# Designing a minibinder against a DUF1801 protein from Aquibium

The target is a DUF1801 domain-containing protein from Aquibium, or possibly one domain of it: MAETFESVDTYLEALPELPRTIMVRIRELIASVAPGAQEAIRYGMPTALLDGASIVYYAAWKRHVGLYPVYRGSPDYEEKIAPWRDWKDTVRFPLETEVPYDVIELIVTAQVARLRQERDPA

The starting design is a 66-residue minibinder: MELSEEEKRVRRLLRAMVEEFRERRRSGEESDAELRREALEIASFVIRSAGANDDGLIDYLIRMLQ

Two binder helices lie across the target's strands and loops. Helix 1 runs from the target's Trp61 and Lys62 to its Arg42 and Tyr43. Helix 2 also meets Tyr43 and Trp61, and reaches the target's Tyr68 and Trp87. All structures and outcomes here are computed, so they are plausible predictions that no experiment has checked. Each candidate is made from, and compared with, the best design so far; mutations always refer to the binder.

1. Met17→Ile in helix 1 and Phe45→Asn in helix 2 reduce predicted binding. Ile17 still rests on target Tyr43. Phe45 touches target Tyr68, Pro69, Trp87, Asp89 and Thr90, whereas Asn keeps only Tyr68 and a hydrogen bond to Thr90, probably poor compensation for the lost nonpolar surface.

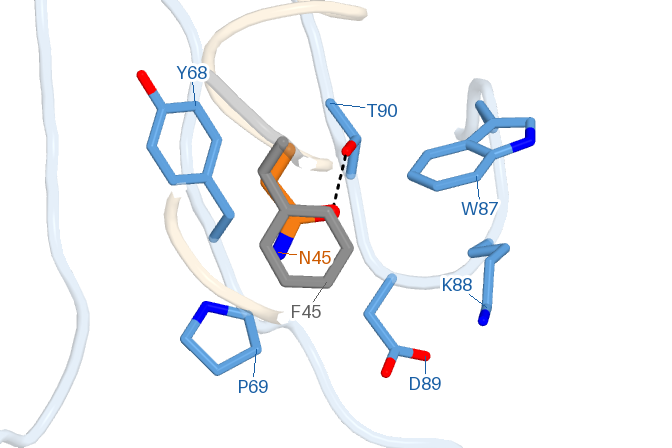
Phe45→Asn near target Tyr68, Pro69, Trp87 and Thr90, with the old side chain gray, the new one orange and target residues blue. Throughout, dashed lines are the polar contacts of just the one model drawn; only those that persist from model to model count as bonds in the text.

2. Glu6→Asp in helix 1 and Arg48→His in helix 2 are favored by the calculation and carried forward. The shorter Asp6 keeps contact with target Lys62, hydrogen-bonds to its backbone and also meets Trp61. His48 stays against target Trp87, trading a salt bridge to Asp86 for a hydrogen bond. Either mutation could be responsible.

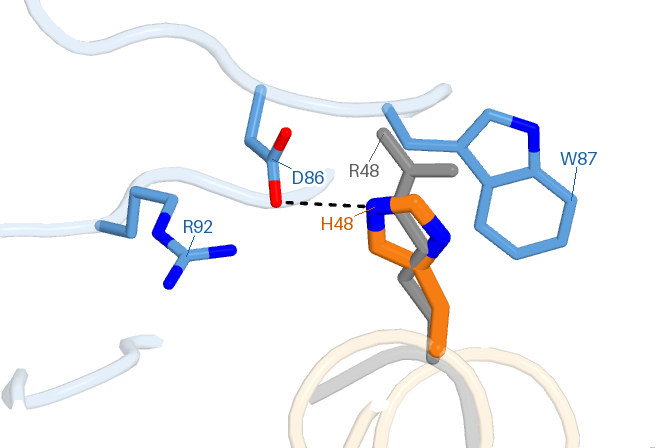
Arg48→His beside target Asp86, Trp87 and Arg92.

3. With Asp6→Leu and, in helix 2, Ser44→Trp, predicted binding falls sharply. Leu6 touches target Trp61 but loses Lys62, and its side chain cannot hydrogen-bond. Trp44, despite its bulk, finds no partner beyond the target Trp87 that serine already touches.

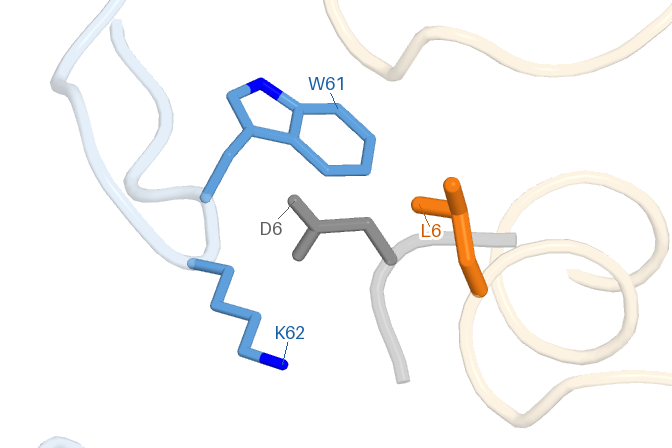
Asp6→Leu beside target Trp61 and Lys62.

4. Phe45→Leu and Ser49→Asp improve predicted binding, and both are kept. Leu45 preserves most of the ring's contacts. Asp49, a turn along helix 2, leaves target Trp61 but retains the hydrogen bond to Tyr68, adding another to His64 and a salt bridge to Arg92. This network plausibly outweighs repulsion from nearby target Asp86, though neither mutation is tested alone.

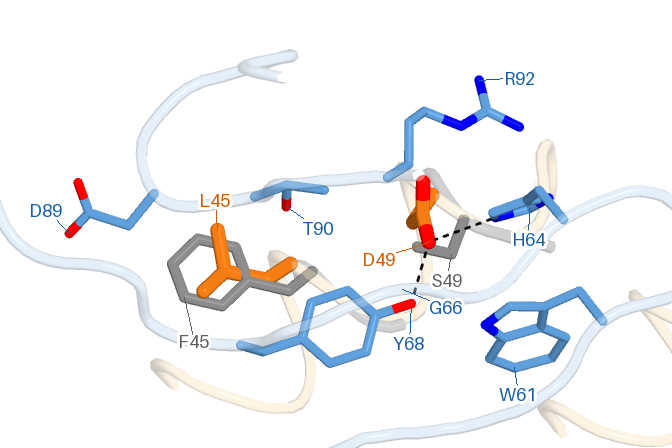
Phe45→Leu and Ser49→Asp near target His64, Tyr68, Asp89 and Arg92.

5. The calculation strongly disfavors Asp6→Trp with Asp49→Glu. Trp6 still touches target Trp61 and Lys62 but loses the backbone hydrogen bond. Glu49 keeps aspartate's hydrogen bonds and salt bridge, while binder Val10, Leu13 and Val46 each lose a contact. The larger side chains may disturb how the helices sit.

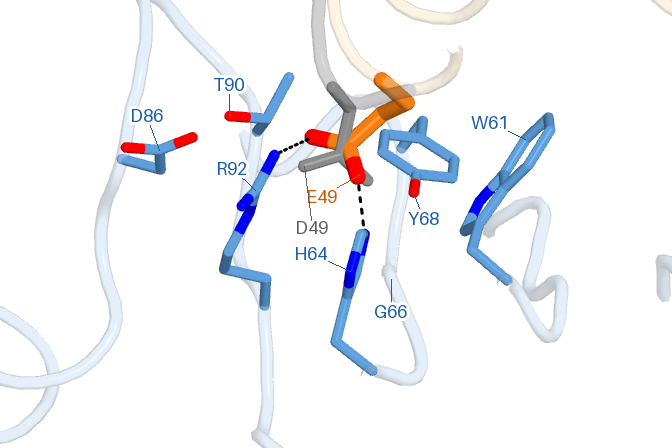
Asp49→Glu among target His64, Tyr68 and Arg92.

6. Ser44→Ala and Asp49→Leu greatly reduce predicted binding. The binder cannot be placed reliably, so its new contacts are unknown. Ser44 only grazes target Trp87, making the likelier cause Leu49, which cannot replace aspartate's bonds to target His64, Tyr68 and Arg92.

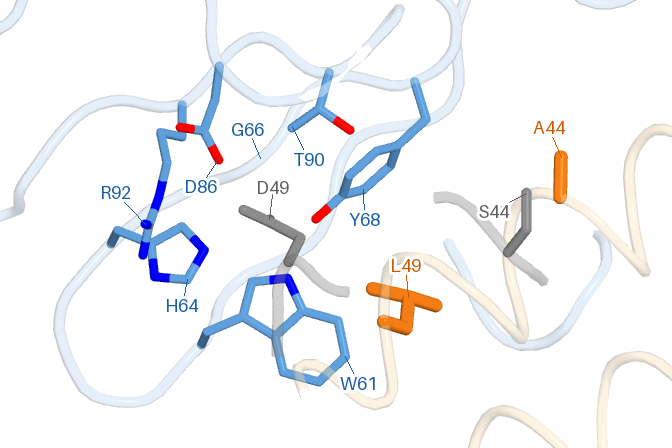
Asp49→Leu and Ser44→Ala laid onto the earlier design's pose, with target His64, Tyr68 and Arg92.

7. Asp6→Glu and Arg24→Gln, both in helix 1, are disfavored by the calculation. Glu6 reproduces aspartate's contacts, but Gln24 has no stable partner. Arg24 hydrogen-bonds to target Tyr43, which may be worth more than relief from the like charge of target Arg42.

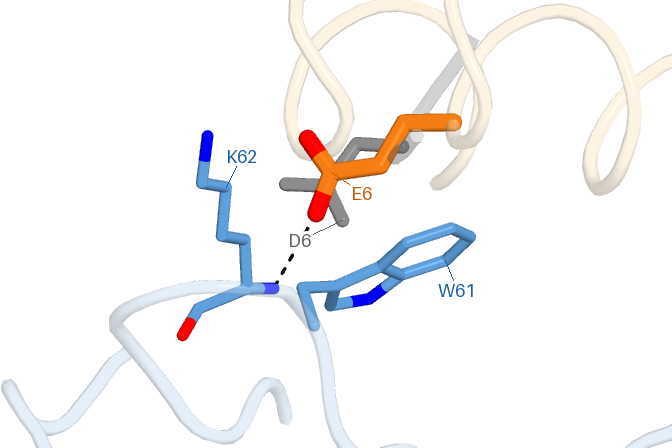
Asp6→Glu beside target Trp61 and Lys62.

8. For Arg24→Lys with Leu45→Ser, predicted binding is much reduced. Lys24 remains near the positive target Arg42 yet loses the bond to Tyr43. Ser45 keeps target Tyr68 but gives up Pro69, Trp87 and Asp89. As with asparagine, a small polar group seems to leave this site underfilled.

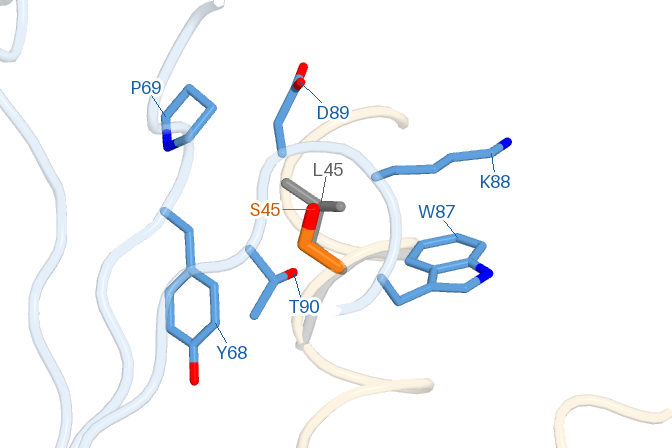
Leu45→Ser near target Tyr68, Pro69, Trp87 and Asp89.

9. Leu35→Asp and Ala39→His, both in helix 2, are heavily disfavored by the calculation. Asp35 loses leucine's slight contact with target Tyr43. His39 touches that ring as alanine does, but binder Glu20 stops resting on it and Arg24 loses its hydrogen bond, suggesting that histidine crowds the site.

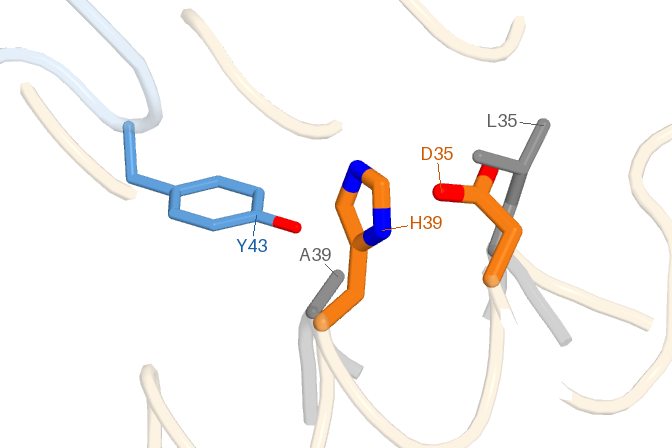
Ala39→His and Leu35→Asp around target Tyr43.

10. Predicted binding declines with Asp6→Glu and, further along helix 1, Arg12→Tyr. Arg12 touches target Glu3; Tyr12 adds Thr4 and hydrogen-bonds to both backbones. This time Glu6 loses target Lys62, a loss that the gains on a possibly mobile chain end may not repay.

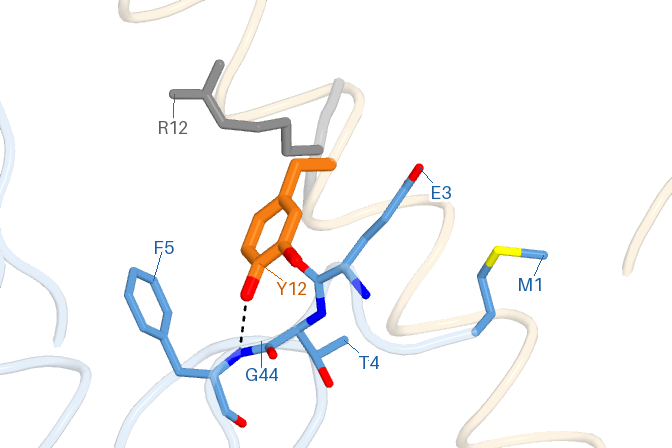
Arg12→Tyr near target Met1, Glu3 and Thr4.

11. Arg24→Tyr and, in helix 2, Ile42→Thr bring a large drop in predicted binding. Tyr24 merely brushes target Arg42 and lacks the bond to Tyr43. Ile42 nestles against target Tyr43, Tyr57 and Pro69, whereas the smaller, more polar Thr42 makes only glancing contacts, probably a poor match for this hydrophobic patch.

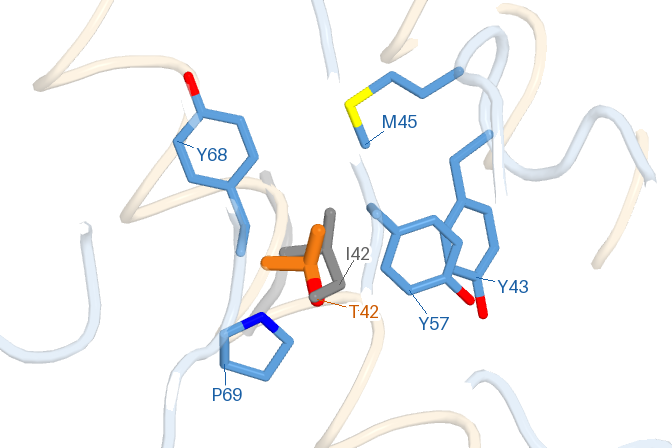
Ile42→Thr among target Tyr43, Met45, Tyr57, Tyr68 and Pro69.

12. The calculation favors Arg9→Gln with Glu19→Arg, both in helix 1, and they join the best design so far. Gln9, like arginine, hydrogen-bonds to the backbone of target Ala60 and lies against Trp61. Arg19 grazes target Glu3 and Thr4, where glutamate has no steady partner. Attraction to Glu3 may help, but these contacts explain little.

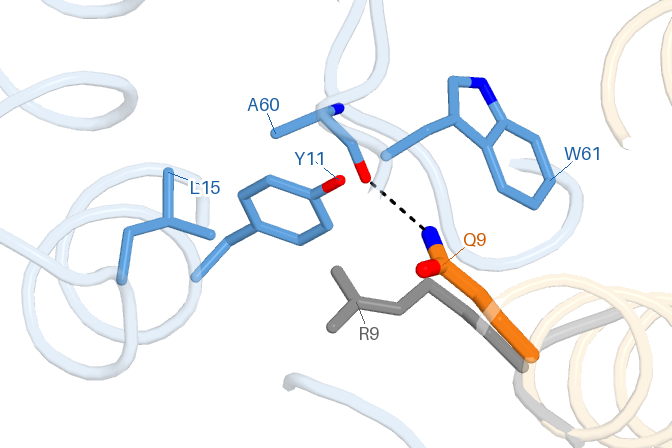
Arg9→Gln near target Tyr11, Ala60 and Trp61.

13. With Arg12→Tyr and Arg24→Trp, predicted binding is greatly reduced. Tyr12 swaps target Met1 for Ala2 and stays on Glu3, while binder Arg15 loses its salt bridge to Glu3. Trp24 makes no lasting contact, so the hydrogen bond to target Tyr43 again disappears.

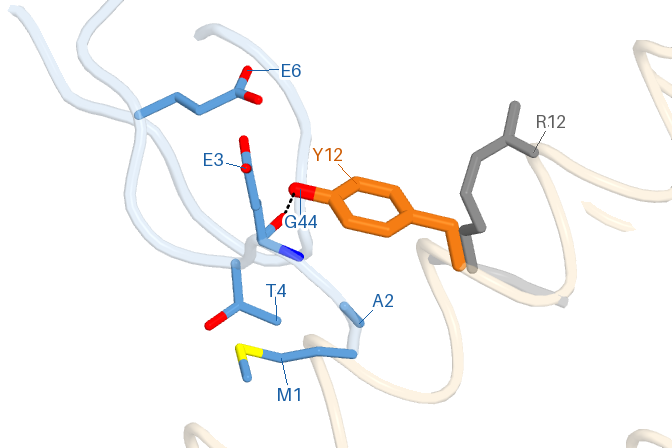
Arg12→Tyr beside target Met1, Ala2 and Glu3.

14. Glu38→Met and Ile42→Phe, both in helix 2, lower predicted binding. Met38 cannot make glutamate's hydrogen bonds to target Tyr43 and Tyr57. Phe42 gains target Met45 and Tyr68 but loses Pro69, and binder Arg24 and Glu41 lose their bonds to target Tyr43 and Tyr71. Extra nonpolar surface apparently does not replace these polar links.

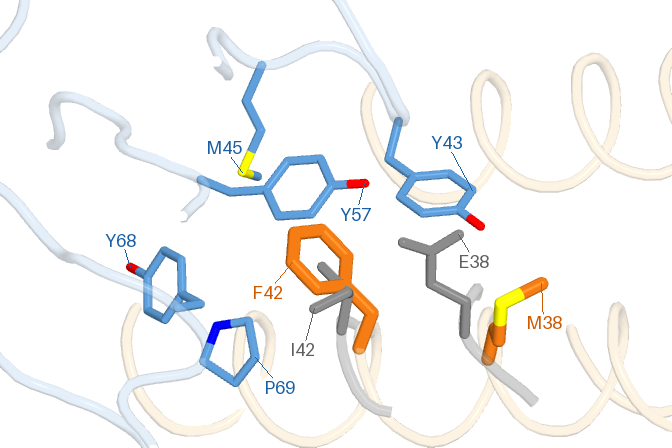
Ile42→Phe and Glu38→Met near target Tyr43, Met45, Tyr57 and Tyr68.

15. Arg15→Pro in helix 1 and Ala39→Val leave predicted binding about unchanged, and neither is kept. Val39 sits more fully against target Tyr43 than alanine does. Pro15 forfeits the salt bridge to target Glu3, and binder Leu13 loses target Met45 and Trp61. Proline often distorts helices, so a gain and a loss may cancel.

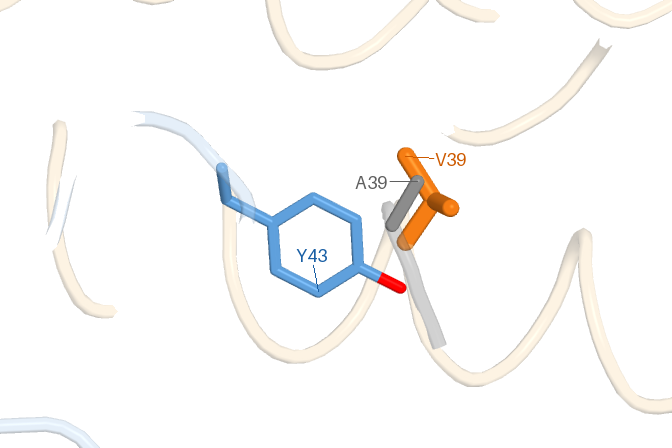
Ala39→Val beside target Tyr43.

16. Asp6→Lys with Arg19→Glu is disfavored by the calculation. Lys6 hardly reaches target Trp61 and loses Lys62, whose charge it now shares. Glu19 gives up arginine's faint contacts with target Glu3 and Thr4. Both charge reversals could contribute.

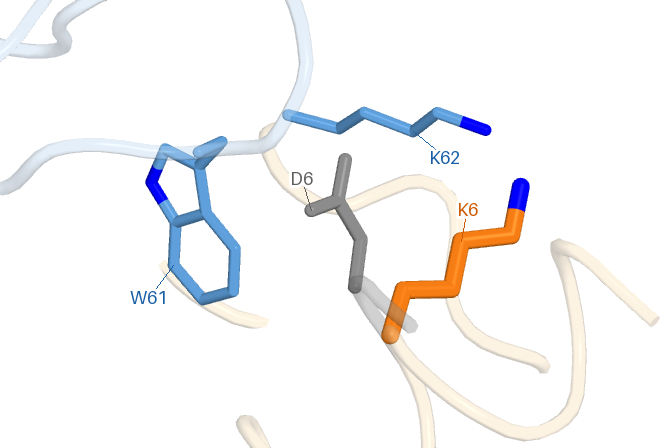
Asp6→Lys near target Trp61 and Lys62.

17. Leu13→Ile in helix 1 and Ala39→Val improve predicted binding, and both are kept. Ile13 holds target Met45 and Trp61 while leaving Gly44. Val39 again firms up contact with target Tyr43, which binder Ala16 now also touches. Snugger hydrophobic packing is a plausible reason, although neither mutation is isolated.

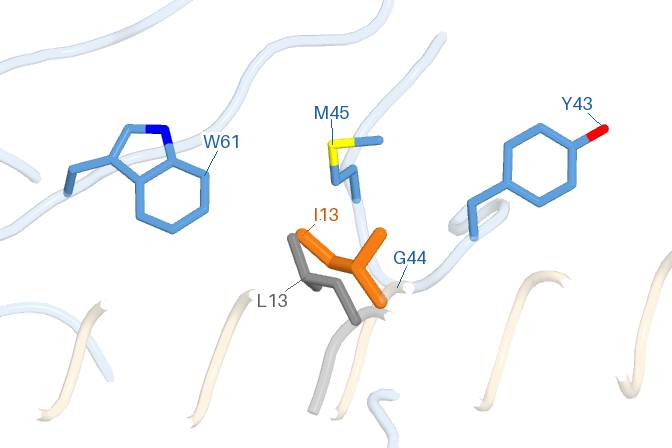
Leu13→Ile among target Tyr43, Gly44, Met45 and Trp61.

Candidate 17 is the best design overall, with a confidently modelled interface and much better predicted binding than the start. It carries Glu6→Asp, Arg9→Gln, Leu13→Ile, Glu19→Arg, Ala39→Val, Phe45→Leu, Arg48→His and Ser49→Asp: MELSEDEKQVRRILRAMVREFRERRRSGEESDAELRREVLEIASLVIHDAGANDDGLIDYLIRMLQ

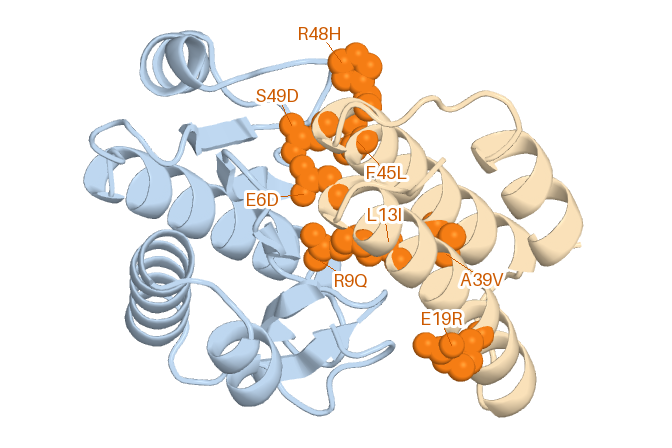
The final complex, with the target pale blue, the binder pale orange and side chains that differ from the start as orange spheres.

What does this target want? Since mutations come in pairs, preferences at single positions are inferences. The predictions favor medium-sized hydrophobic side chains on the target's aromatic surface: binder Ile13 against Met45 and Trp61, Val39 and Ile42 against Tyr43, and Leu45 between Tyr68, Pro69 and Trp87.

Around these, they favor polar groups of the right length. Binder Asp6 bonds to the backbone of target Lys62, Gln9 to target Tyr11 and Ala60, Arg24 and Glu38 to target Tyr43, and Asp49 to target His64, Tyr68 and Arg92.

The predictions argue against small polar residues at binder positions 42 and 45, histidine at 39, and replacing Asp6, Arg24, Glu38 or Asp49, even with close relatives. Added bulk is no shortcut either: every candidate that introduces tryptophan, tyrosine or phenylalanine has weaker predicted binding.